Biochemist: The target is a HAD-like superfamily protein from an unclassified Caudoviricetes virus, possibly just one domain of it.

Target: MIIKFEDLTTVQKTQQVSVYYHKVYCGKFKKGVVPTKEMVEDLIIDNGFYGGEVRAYFDYYVELGVI

Starting nanobody: DVQLVESGGGLVQAGGSLRVSCAASGRTSDNLVMGWFRQAPGKEREFVAAIILKYDVTYYADSVKGRFTISRDSAKNTVYLQMNSLKPEDTAVYYCAARDLRRPGKYNDPSAYAYWGQGTQVTVSS

Folding the sequences together gives this model.
Amino acid sequence: MIIKFEDLTTVQKTQQVSVYYHKVYCGKFKKGVVPTKEMVEDLIIDNGFYGGEVRAYFDYYVELGVI
Amino acid sequence: DVQLVESGGGLVQAGGSLRVSCAASGRTSDNLVMGWFRQAPGKEREFVAAIILKYDVTYYADSVKGRFTISRDSAKNTVYLQMNSLKPEDTAVYYCAARDLRRPGKYNDPSAYAYWGQGTQVTVSS
């Protein structure tokens, strides 16, 4: 299930979060890591989605990792 | 700046295992993305694996997924590549590379990496 980062509950954020940007996989945090918006942006940028617009205009989509 | 030194390369039989290491020195921080690339004779340099040190987020090329593991030593500025189930096609010079997090580029693009080691030879015999 892919949902926007801002729509995650606190409980969902403590699960293993996979980051997708425009359906492109950008990485996965370890279980127990509570990702912030900055952490998600770091993965998106490191996957080549560089530019000022990334921080201003993109919705973040994350998928709950089941491990 | 950052200096990278690889070690641990060698000759190994197919099906065997080998661990290569990359020691980083100089201006080091958790804001680095460190990666392994490899180049076989007559072929282009190929992405193998990368790790975002700050978050322990890892990436793997499809050809090594499930066989290779990239990790870091939390007490040292050292990154490891554990290579299991080695095949003759894994024969290459393995290069350690580093880039700053949030610099333009992608983790699997060698042109995005500013710092490179000298390489270590890994040879897998059949």

Numbering is sequential along each chain. Where is the site?

Structural biologist: On a largely acidic helical stretch of the target, E38 to N47, and the neighboring segment C26 to K30. All structures and binding effects here are computed, not measured. Edited residues are always the binder's, and the partners they touch are the target's.

Biochemist: Take Y55F+K106R. In CDR2, Y55 lies against F29, M39, D42 and L43 and hydrogen-bonds to D42; in CDR3, K106 touches N47. Does this raise, lower or preserve predicted binding?

Structural biologist: It lowers predicted binding, and no reliable pose emerges. Phenylalanine lacks the hydroxyl for D42, a plausible cause, though K106R may contribute.

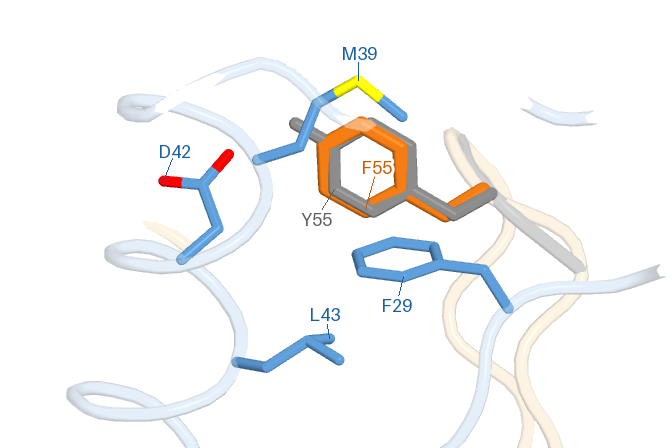
Y55F laid onto the parent's pose near F29, M39, D42 and L43, with the old side chain gray, the new one orange and target residues blue. In every panel, a dashed line is a polar contact in that particular model; the discussion ignores those that don't recur across predictions.

Biochemist: Would R102E+G105T likely compromise the hold? In CDR3, R102 forms salt bridges with E41 and D42 and touches I45, near the target's R55; G105 skims I45 through G48.

Structural biologist: Likely yes, and the placement becomes uncertain. Glutamate may be repelled by the acidic helix, or threonine may crowd the loop.

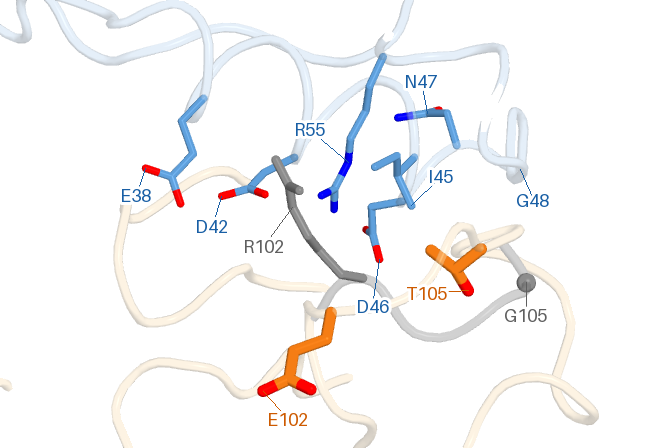
R102E+G105T laid onto the parent's pose near E38, D42, I45 through G48 and the target's R55.

Biochemist: Is Y55T+Y107H likely to be stickier? Besides Y55, it replaces Y107, which rests on N47 and pairs backbones with D46.

Structural biologist: No, likely less sticky, with no dependable pose. Histidine could keep a backbone bond, so I suspect the lost ring at 55.

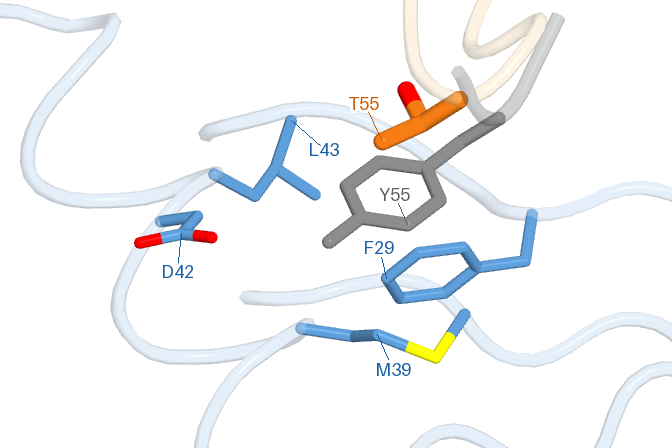
Y55T beside F29, M39, D42 and L43.

Biochemist: In CDR2, V57 touches F29 and L43; Y59 covers C26 and G27, hydrogen-bonding to N47 and the C26 backbone. My colleague thinks V57W+Y59M has poorer predicted binding than the parent. Is that so?

Structural biologist: The prediction agrees, and the pose is unresolved. Tryptophan may be too bulky, and methionine lacks tyrosine's hydroxyl.

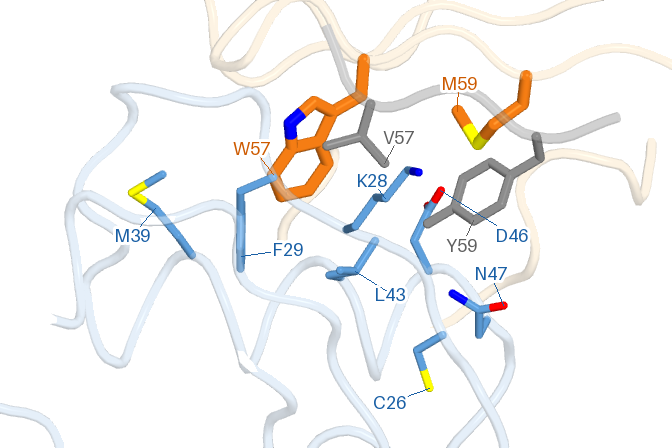
V57W+Y59M near C26, K28, F29, L43 and N47.

Biochemist: Y59S+G105I+Y107T changes the tyrosine at C26, the glycine skimming the helix end and the tyrosine on N47. Which way does computed binding go?

Structural biologist: Down, in the model, without a trustworthy pose. Shrinking both aromatics probably sacrifices packing, although isoleucine could also strain the loop.

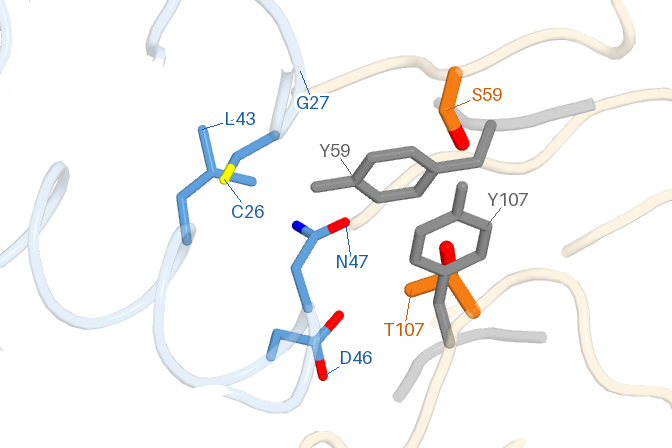
Y59S and Y107T near C26, G27, D46 and N47.

Biochemist: Would Y59L+K106W loosen the modelled grip? Both original residues contact N47.

Structural biologist: Probably so, and it finds no clear placement. Leucine cannot supply a side-chain hydrogen bond, but tryptophan's bulk is another suspect.

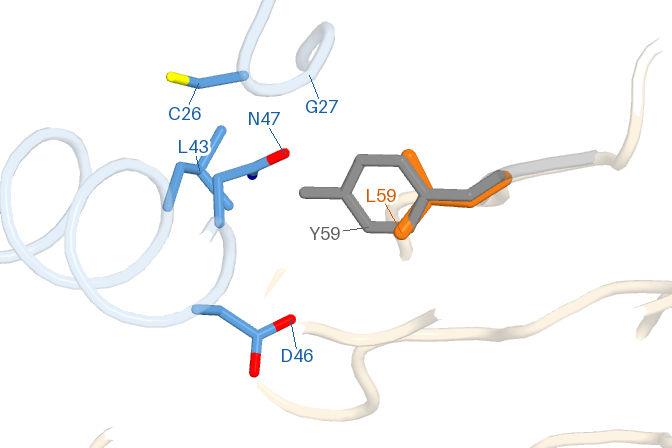
Y59L laid onto the parent's pose near C26, G27 and N47.

Biochemist: Is R103T+K106G predicted to be stickier? R103, in CDR3, has no lasting contact, while K106 leans on N47.

Structural biologist: Likely unchanged, so the parent stays. T103 makes no steady contact either, and G106 only grazes D46, N47 and G48. Neither long basic side chain seems essential here.

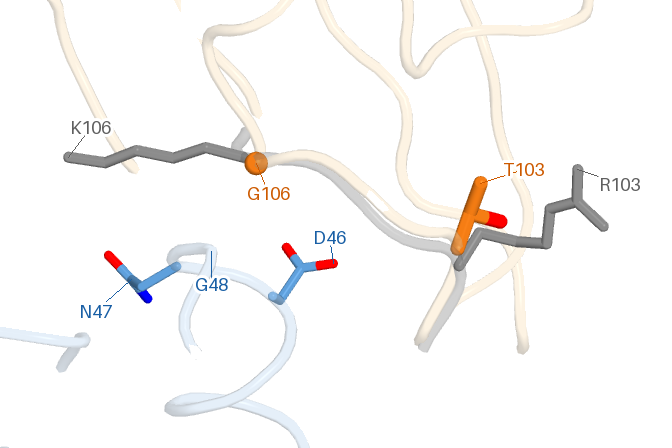
R103T+K106G with D46, N47 and G48.

Biochemist: My colleague expects poorer binding from V33Y+D56Y. V33, in CDR1, hardly reaches D46; D56, in CDR2, forms a salt bridge with K30. Your opinion?

Structural biologist: The model sides with your colleague and offers no firm pose. Losing the charge pair could explain it, as could crowding at 33.

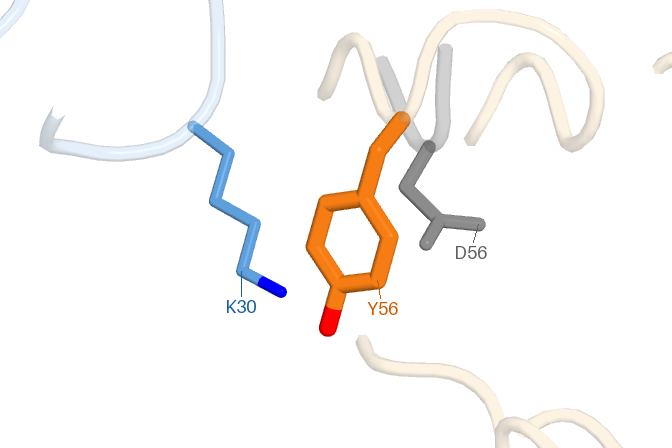
D56Y beside K30.

Biochemist: V33R+R102H changes the valine near D46 and the arginine bridging E41 and D42. Does modelled binding rise, fall or hold?

Structural biologist: It is predicted to rise, and this becomes the parent. R33 packs against D46 and forms a salt bridge, which plausibly outweighs the losses: H102 has no steady partner, L101 leaves D42 and D46, and Y59 loses its bond to N47. Neither edit appears alone, so credit is uncertain.

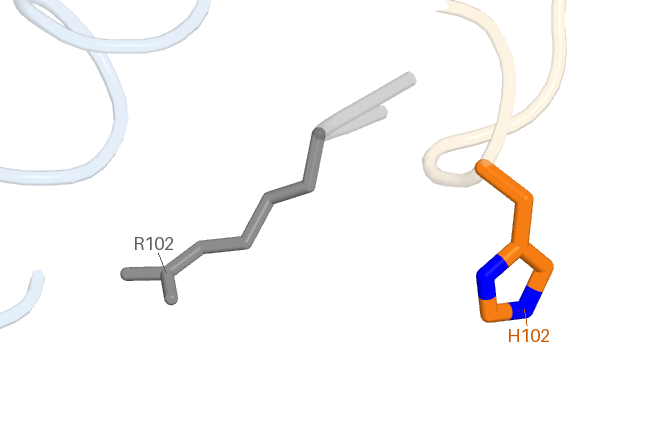
R102H, with the old binder laid onto the new pose and no target residue close enough to draw.

Biochemist: Would R33G+Y55P likely compromise the hold? R33 pairs with D46, and Y55 still sits against F29, M39, D42 and L43.

Structural biologist: Yes, severely by prediction, with no credible pose. A salt bridge and an aromatic contact go together, and proline may distort CDR2.

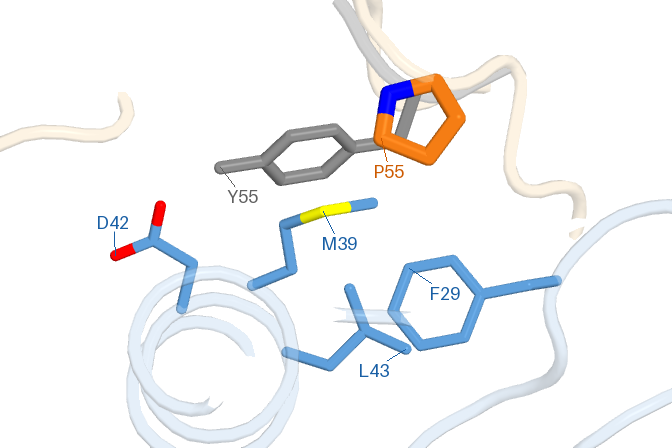
Y55P laid onto the parent's pose near F29, M39, D42 and L43.

Biochemist: Is R99H+K106G expected to be stickier? In this parent R99, in CDR3, only brushes D46, and K106 touches N47.

Structural biologist: No, likely less sticky. H99 has no stable contact, and G106 skims D46 and N47. Since K106G was tolerated in an earlier pairing, I suspect the loss of positive charge near D46.

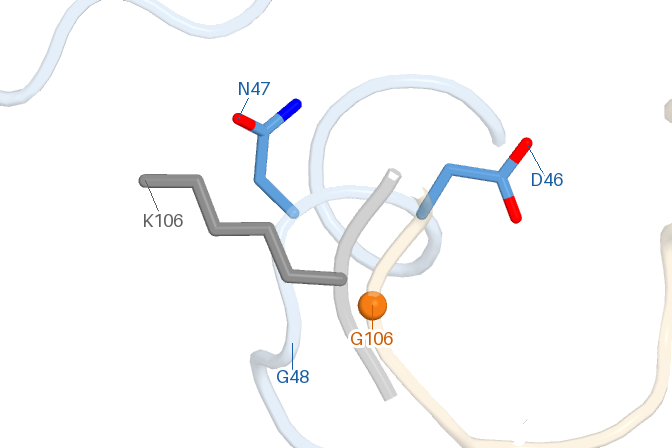
K106G near D46, N47 and G48.

Biochemist: D56R+R99W replaces the partner of K30 and the arginine brushing D46. Is my colleague right to expect poorer binding?

Structural biologist: Yes, far poorer in the model, and the pose is indeterminate. Arginine would face a like charge at K30, while tryptophan removes a positive charge near the acidic helix.

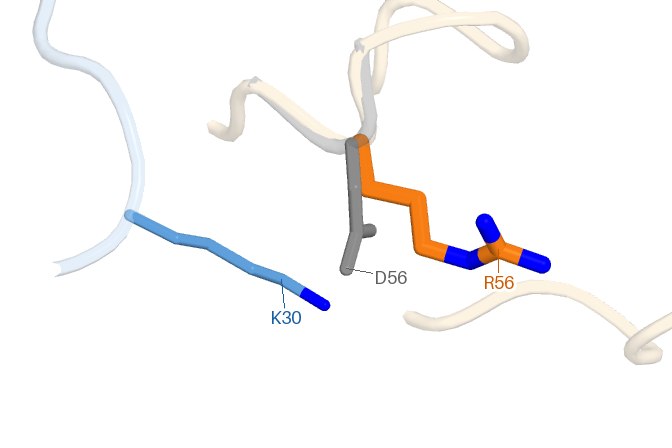
D56R beside K30.

Biochemist: What does Y55W+V57F do to computed binding? Y55 has its usual contacts around D42, and V57 now touches K28, F29 and L43.

Structural biologist: Predicted binding drops sharply, with no convincing placement. Two enlarged neighbors may overfill the space by F29, and the hydroxyl for D42 is gone.

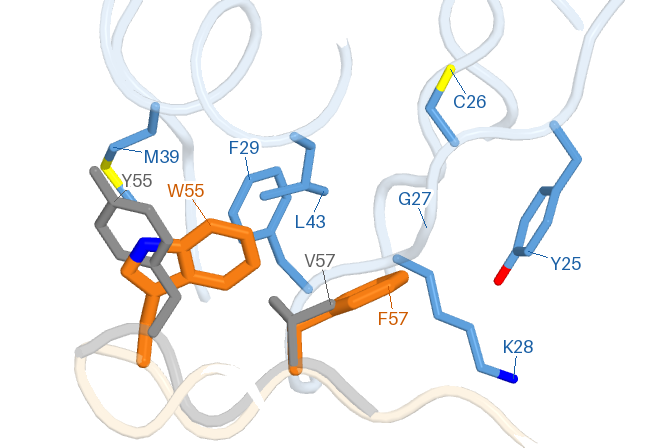
Y55W+V57F laid onto the parent's pose near K28, F29, M39 and L43.

Biochemist: Would I52V+L101R+K106T likely compromise the hold? I52, in CDR2, rests on L43 and D46; L101, in CDR3, has no steady partner; K106 touches N47.

Structural biologist: Unlikely; the hold is predicted to tighten greatly, making this the parent. R101 forms salt bridges with E38 and D42, T106 retains N47, and V52 only grazes its partners. R33 also gains D42, while H102 hydrogen-bonds to D42 and touches I45. Better charge matching is my inference, though the edits are not separated.

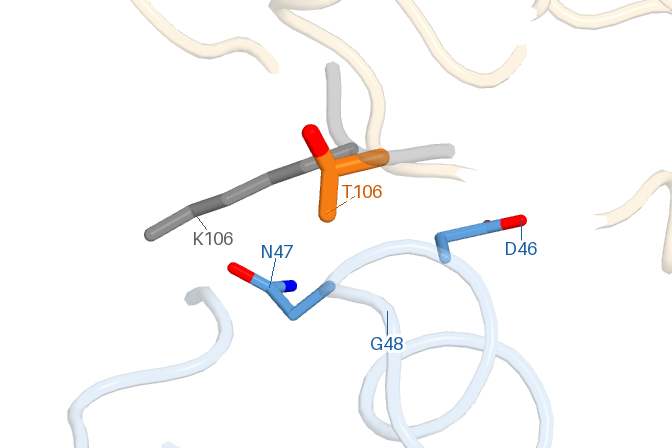
K106T near D46, N47 and G48.

Biochemist: Is V57I+T106G+N108S predicted to be stickier? V57 touches F29 and L43, T106 touches N47, and N108, in CDR3, has no regular contact.

Structural biologist: No, likely far less sticky. I57 adds K28, G106 merely skims I45 through G48, S108 stays unengaged, and Y59 loses G27. Isoleucine may nudge CDR2, or glycine loosen CDR3, but these small shifts hardly explain so large a drop.

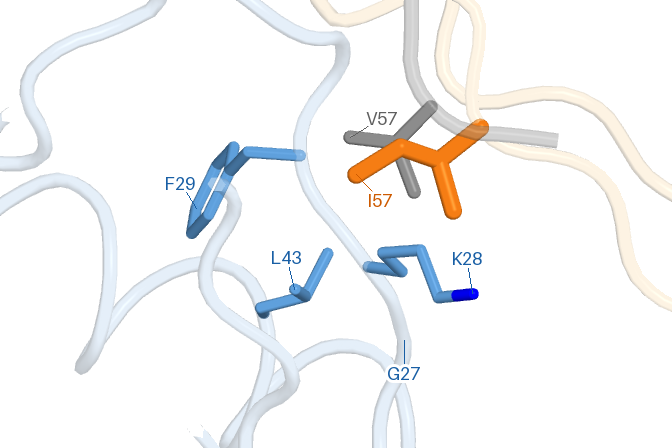
V57I near G27, K28, F29 and L43.

Biochemist: My colleague thinks predicted binding is poorer for H102N+N108S. H102 hydrogen-bonds to D42 and touches I45, and N108 has no steady partner. Do you agree?

Structural biologist: No, it is predicted to bind more strongly and becomes the parent. N102 keeps both contacts, S108 makes no lasting one, and R99 gains a hydrogen bond to the D46 backbone. The loop may settle better, but the contacts do not reveal which edit is responsible.

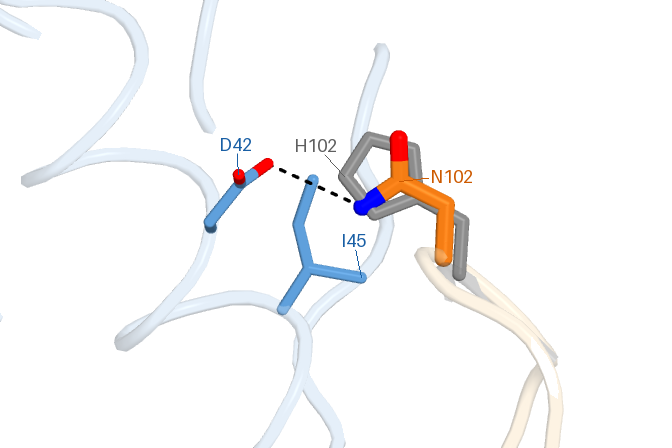
H102N beside D42 and I45.

Biochemist: Does Y55G+V57R raise, lower or preserve modelled binding? Y55 contacts F29, M39 and D42, and V57 contacts F29 and L43.

Structural biologist: It lowers computed binding steeply, leaving the pose in doubt. Glycine removes the ring, and arginine brings charge to a greasy patch; either could be costly.

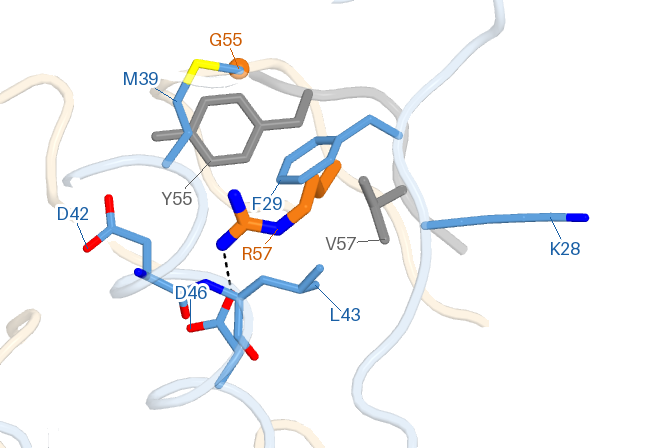
Y55G+V57R near K28, F29, M39, D42 and L43.

Biochemist: Would R99F+N102F compromise the predicted hold? R99 has a salt bridge and a backbone hydrogen bond with D46; N102 bonds to D42 and touches I45.

Structural biologist: Very likely, and badly, with no secure pose. Phenylalanines cannot replace those polar bonds, probably leaving the acids less well satisfied.

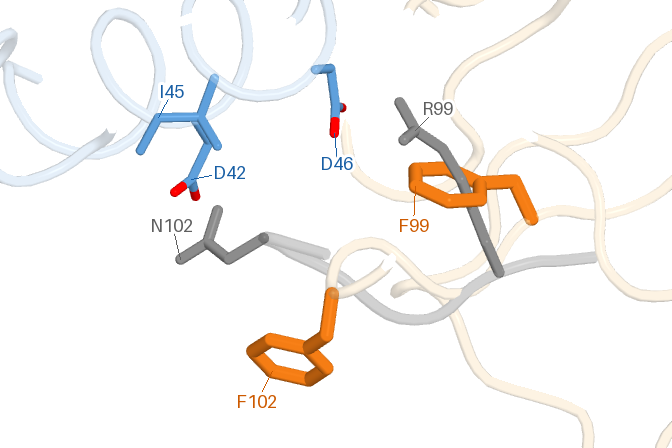
R99F+N102F near D42, I45 and D46.

Biochemist: Which design comes out best overall?

Structural biologist: The one carrying V33R+I52V+L101R+R102N+K106T+N108S. It is predicted to bind far better than the start, with a confidently modelled interface.

Final design: DVQLVESGGGLVQAGGSLRVSCAASGRTSDNLRMGWFRQAPGKEREFVAAIVLKYDVTYYADSVKGRFTISRDSAKNTVYLQMNSLKPEDTAVYYCAARDRNRPGTYSDPSAYAYWGQGTQVTVSS

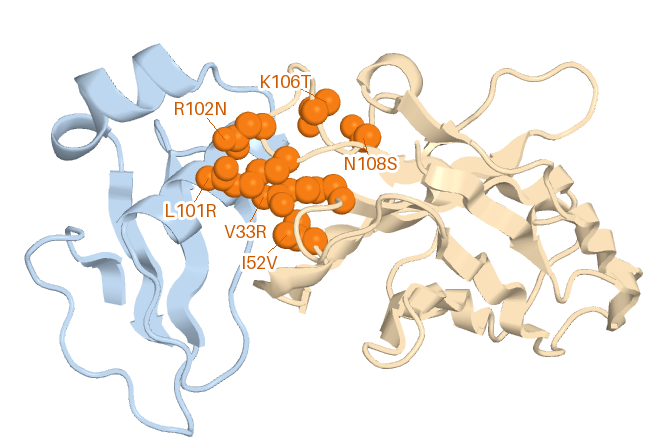
The final complex, with the target pale blue, the binder pale orange and side chains that differ from the start as orange spheres.

Biochemist: So what does this target want from a binder?

Structural biologist: The predictions favor positive charge facing its acidic helix: binder R33 at D42 and D46, R99 at D46, and R101 at E38 and D42. Position 102 suits a compact hydrogen-bonding side chain. T106 and Y107 rest on N47, with Y107 also pairing backbones with D46.

In CDR2 they favor tyrosine at 55 for packing and a bond to D42, an acid at 56 for K30, a small hydrophobe at 57 for F29 and L43, and tyrosine at 59 for C26, G27 and N47. Every variant altering one of those four fared worse, though always alongside other edits. The predictions argue against replacing those tyrosines, enlarging 57, putting like charges opposite K30 or the acidic helix, and trading that helix's polar partners for nonpolar rings.